Scientist: A phenylalanine sits in a loop of this target, a helix-turn-helix domain-containing protein, with greasy side chains on one side and acidic ones on the other. An 83-residue minibinder is designed to cover it.

The target is MSMDYKMSREEIEKLVNQVVLTANETANLLDVTTQRLHVLVKQGRLVPIKVVDRVSLYFREDVEKLAEELGDLRGKYRPYE

The starting binder is MKLYELMGFKSEEELEEDMKEVREIFRELFFEKVRQAQREGGVDSDEETEESKKAFEIFYRRAGKLYIKIVKEPVRKAREAAQ

How do they meet?

Colleague: The binder's second and third helices lie across a nonpolar surface that includes the target's I12, V16, V20, V51 and that phenylalanine, F59. The structures are computed, and every verdict on binding comes from a predicted score, not a measurement. Each candidate is compared with the template, the best design so far.

Scientist: What does the binder swap Y67→W do?

Colleague: It is inferior by the score. In the third helix, either ring rests against the target's M7, so the contacts don't explain the drop.

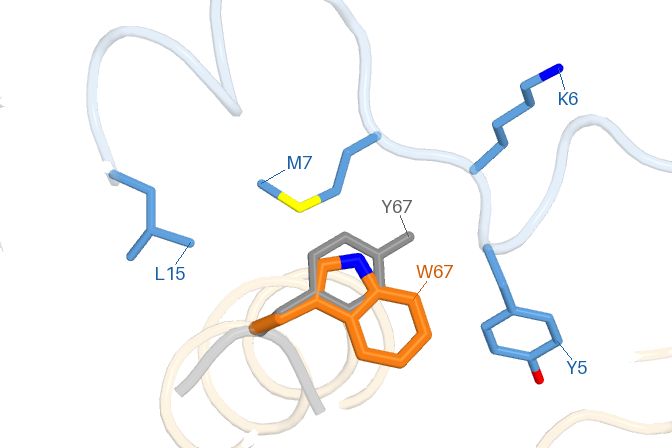
Y67→W near the target's Y5, K6, M7 and L15, with the old side chain gray, the new one orange and target residues blue. In every panel, a dashed line is a polar contact in that particular model; some don't hold up in repeat predictions, and the text doesn't count them.

Scientist: The binder has its own F59. What about F59→W?

Colleague: Predicted binding is weaker. Tryptophan keeps this third-helix position's contacts with the target's V16, V19 and V20 and also reaches the target's F59. However, the binder's neighboring I58 loses the target's I49 and F59, suggesting that the larger ring disturbs the fit.

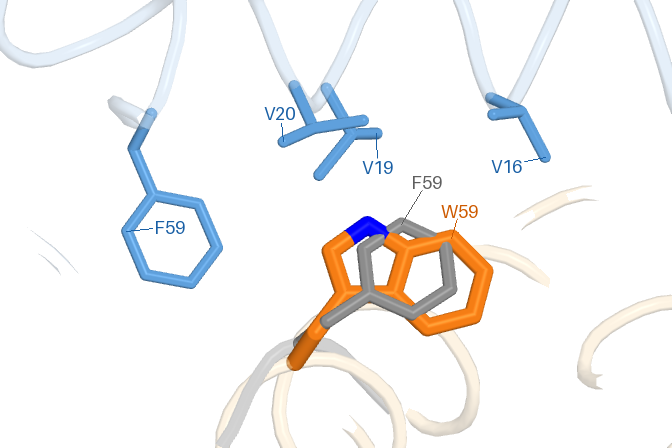
Binder F59→W with the target's V16, V19, V20 and F59.

Scientist: And L29→F, in the second helix?

Colleague: The modelled interface improves, and this becomes the template. Both residues touch the target's R9, I12, E13 and V16. The broader ring may cover that stretch of helix more fully.

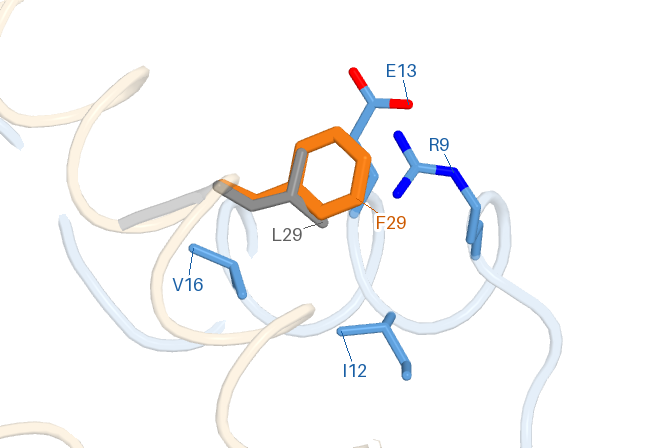
L29→F beside the target's R9, I12, E13 and V16.

Scientist: How do E28→R, A55→G and F59→I fare together?

Colleague: Predicted binding is far weaker. Binder position 28 trades a salt bridge with the target's R9 for a like charge beside it. Glycine only grazes the target's V51, where alanine was seated, and isoleucine leaves the target's V16 and V19 for I49, L57 and F59. Any of these could contribute.

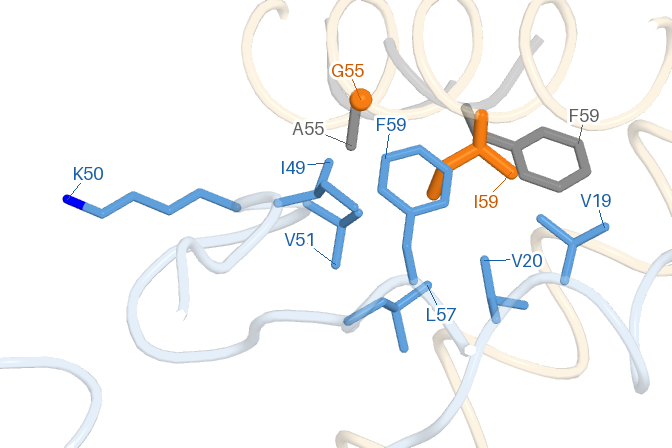
F59→I and A55→G among the target's V19, V20, I49, K50, V51, L57 and F59.

Scientist: What about F29→Y, S52→D and R62→E?

Colleague: That candidate is far inferior by the score. Tyrosine loses the target's R9 and I12, aspartate loses serine's backbone hydrogen bond to the target's V51, and glutamate gives up arginine's salt bridges to the target's E61 and D62. Putting an acid near acids looks costly, but the swaps aren't separated.

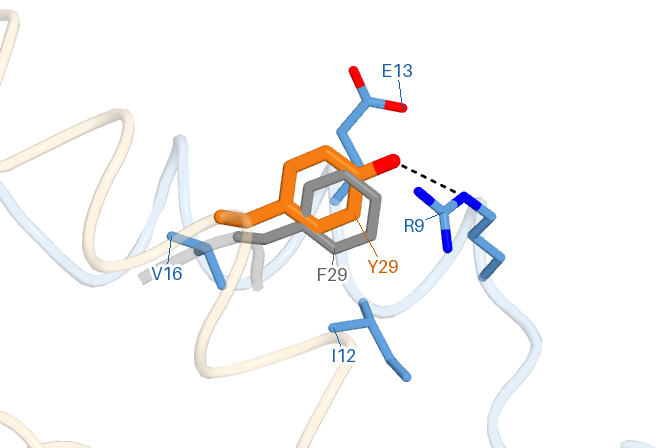
F29→Y with the target's R9, I12, E13 and V16.

Scientist: What happens with F9→A, in a binder loop?

Colleague: The score is essentially unchanged, so the template stays. Phenylalanine has no consistent contact with the target, and although alanine touches the target's Y5, this brings no evident benefit.

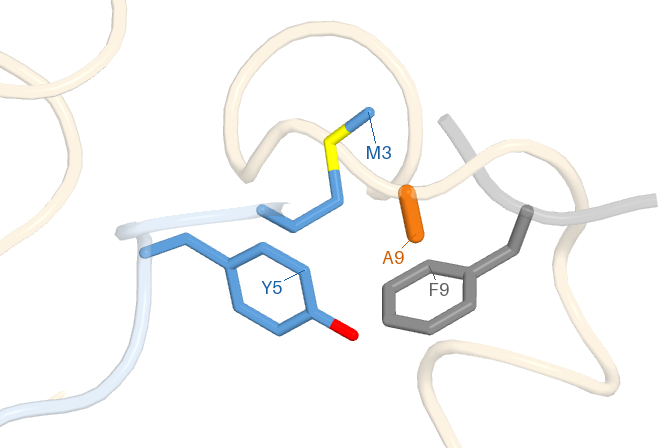
F9→A near the target's M3 and Y5.

Scientist: And F9→A combined with F26→M and Q38→Y?

Colleague: Predicted binding is stronger, and all three carry forward. In the second helix, methionine keeps the target's V16 but lacks phenylalanine's contacts with I12 and L15. Tyrosine lies against the target's V51, V52 and V55, whereas glutamine only brushes the last two. Covering those valines is a plausible gain. Since F9→A alone is neutral, the other swaps probably matter more, though neither is isolated.

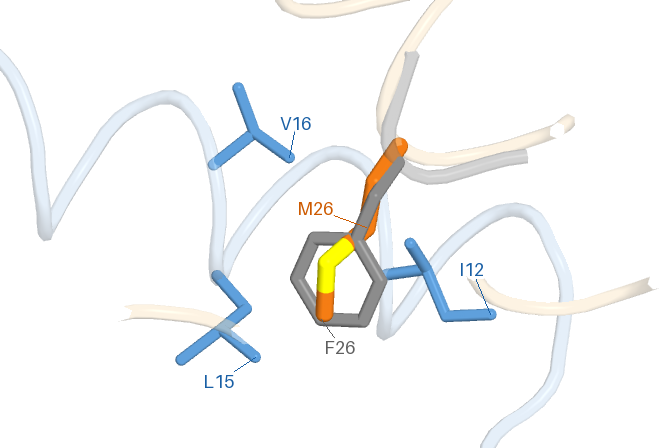
F26→M facing the target's I12, L15 and V16.

Scientist: How does the binder take F59→M?

Colleague: The modelled interface deteriorates sharply. Methionine still touches the target's V16, V19 and V20, while the binder's K33 and I58 lose the target's L57 and I49, respectively. A flexible chain may brace this patch less well than a rigid ring.

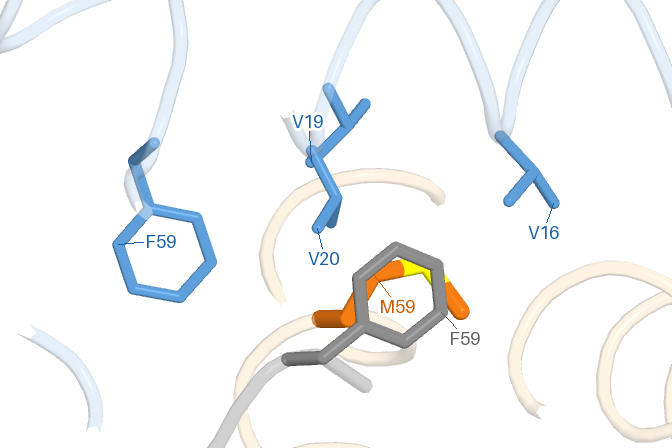
Binder F59→M with the target's V16, V19, V20 and F59.

Scientist: And F59→H?

Colleague: Predicted binding is much weaker here too. Histidine reaches the target's V16 and V19 but not V20, and a smaller, polar ring is probably a poor match for valines. Taken together, the variants suggest that this spot suits phenylalanine's particular size, shape and nonpolar character.

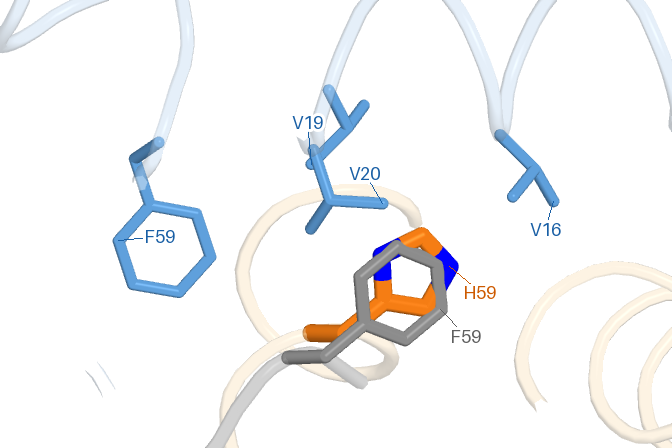
Binder F59→H with the target's V16, V19, V20 and F59.

Scientist: What does R62→L do in the third helix?

Colleague: It scores as inferior to the template. Leucine keeps contact with the target's F59 but cannot form salt bridges with E61 and D62. Arginine seems to serve both sides of this site, offering its hydrocarbon stem to the ring and its charge to the acids.

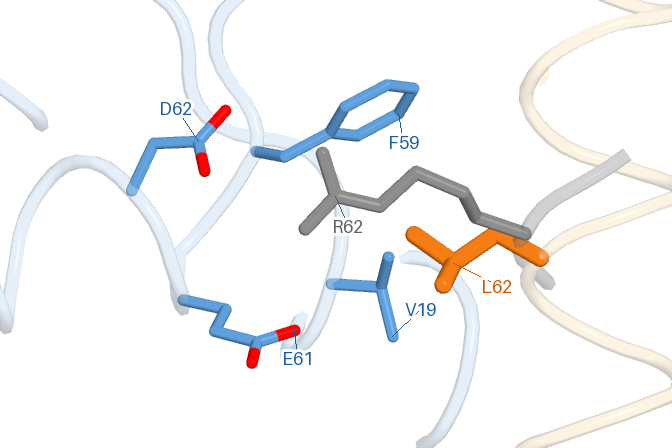
R62→L near the target's V19, F59, E61 and D62.

Scientist: How about M26→G, E28→D and R62→H?

Colleague: The modelled interface deteriorates. Glycine all but loses the target's V16, the shorter aspartate no longer holds the target's R9, and histidine touches the target's F59 without bridging to the acids. That fits the leucine result, though the blame can't be assigned to one swap.

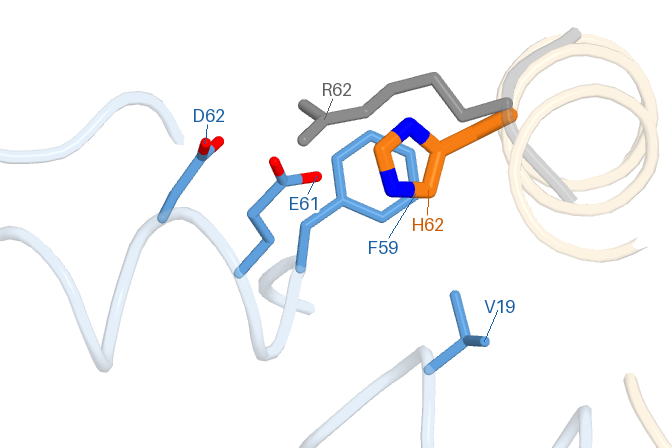
R62→H near the target's V19, F59, E61 and D62.

Scientist: What comes of A37→E, E51→I and A55→V?

Colleague: Predicted binding is far weaker. Glutamate keeps the target's T22 and adds V55, isoleucine settles against the target's V51 and V52, which the old side chain only skims, and valine stays on V51. Meanwhile, the binder's V34 loses the target's V51, and its Q36 loses a hydrogen bond to the target's E25. Enlarging the two alanines may crowd the interface, but neither swap is tested alone.

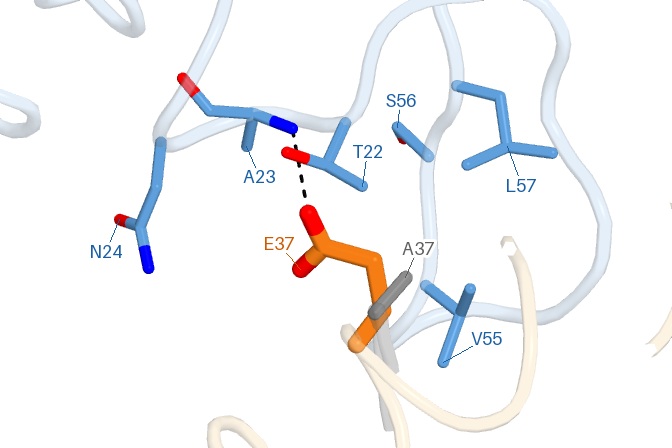
A37→E among the target's T22, A23, N24, V55, S56 and L57.

Scientist: And P74→R, further along the third helix?

Colleague: This candidate is superior by the score and becomes the template. Proline simply touches the target's Y5. Arginine keeps that contact, donates hydrogen bonds to the target's backbone at Y5 and K6, and forms a salt bridge with E11. It plausibly ties down that loop, and removing proline may also steady the binder's helix.

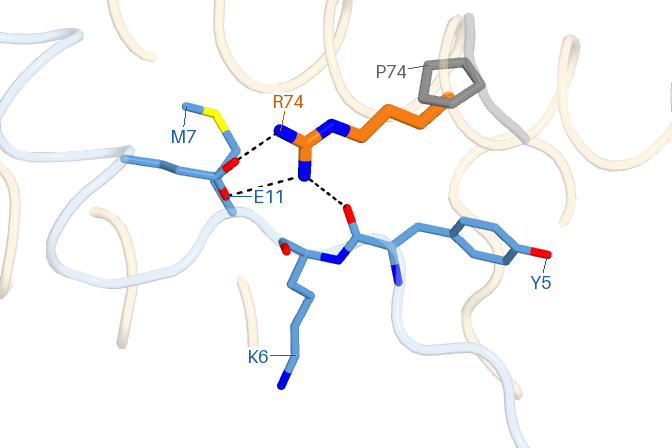
P74→R with the target's Y5, K6, M7 and E11.

Scientist: What about D18→N, I25→E and Q36→E, all in the second helix?

Colleague: Predicted binding stays about level, and the template stands. Asparagine loses the salt bridge to the target's K6, while E25 of the binder keeps isoleucine's contacts with the target's R9 and I12. At position 36, a hydrogen bond to the target's E25 gives way to neighboring like charges. New contacts, including a hydrogen bond from the binder's E40 to the backbone of the target's N24, may offset the losses.

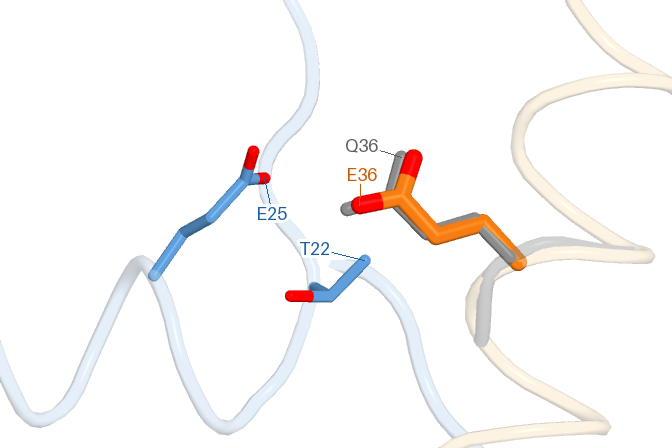
Q36→E beside the target's T22 and E25.

Scientist: Does V34→I matter?

Colleague: The modelled interface holds steady, so the swap isn't kept. Both second-helix residues touch the target's V51, and the extra carbon appears to be tolerated without helping.

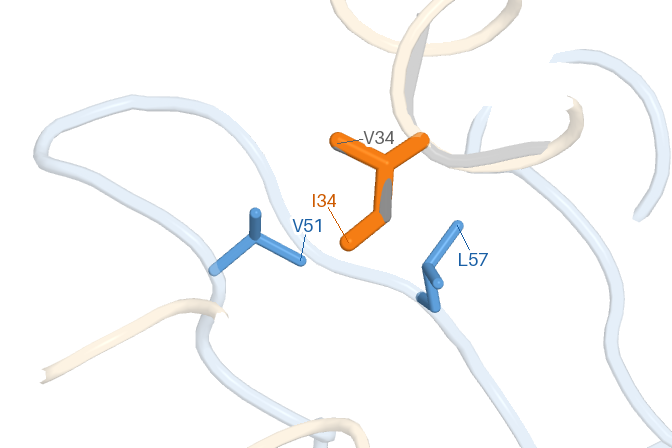
V34→I near the target's V51 and L57.

Scientist: And V71→M, in the third helix?

Colleague: It is comparable to the template by the score and isn't adopted. Methionine keeps the target's Y5 and adds M7, but the binder's Y67 loses its hydrogen bond to the backbone of that same M7. The effects may cancel.

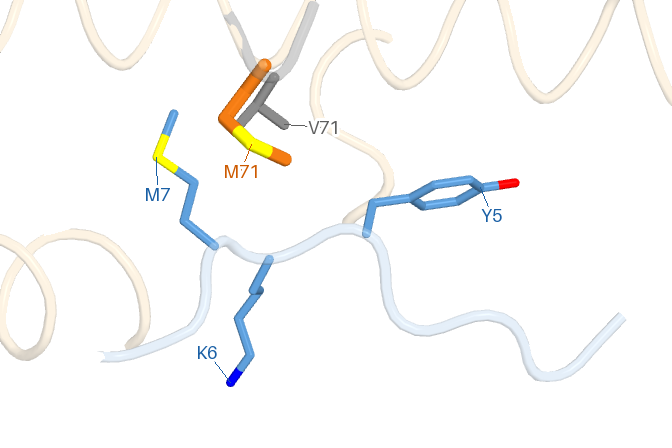
V71→M near the target's Y5, K6 and M7.

Scientist: Which design comes out best overall?

Colleague: The one carrying F9→A, F26→M, L29→F, Q38→Y and P74→R. Its predicted binding is far stronger than the starting design's, and its interface is modelled with confidence.

Its sequence is MKLYELMGAKSEEELEEDMKEVREIMREFFFEKVRQAYREGGVDSDEETEESKKAFEIFYRRAGKLYIKIVKERVRKAREAAQ

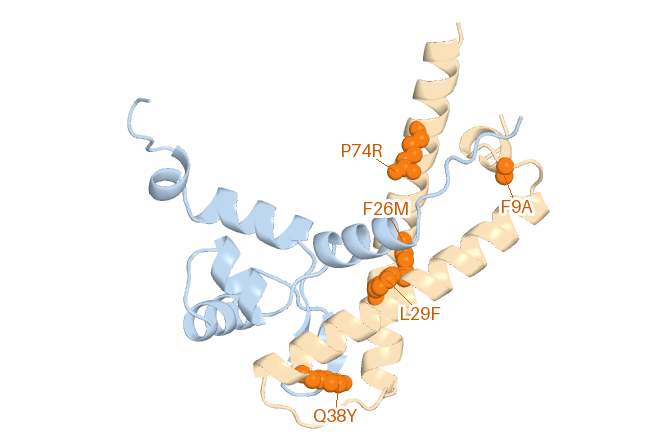
The final complex, with the target pale blue, the binder pale orange and side chains that differ from the start as orange spheres.

Scientist: So what does this target want from a binder?

Colleague: The predictions favor a closely fitted nonpolar center with charged partners around it. The binder's F59 suits the target's V16, V19 and V20, and its F29 suits the helix face around E13 and V16. Arginine at binder position 62 spans the target's F59, E61 and D62, while arginine at 74 engages the target's E11 and the backbone of Y5 and K6.

With less certainty, because they change only in combinations, the predictions favor the binder's Y38 over the target's valines at 51, 52 and 55, its M26 against the target's V16, its E28 opposite the target's R9, and alanines at binder positions 37 and 55.

They argue against replacing the binder's F59 with tryptophan, methionine or histidine, removing the positive charge at 62, or putting tryptophan at 67. Extra bulk at 34 or 71 brings no predicted gain, so reaching more of the target is not enough by itself.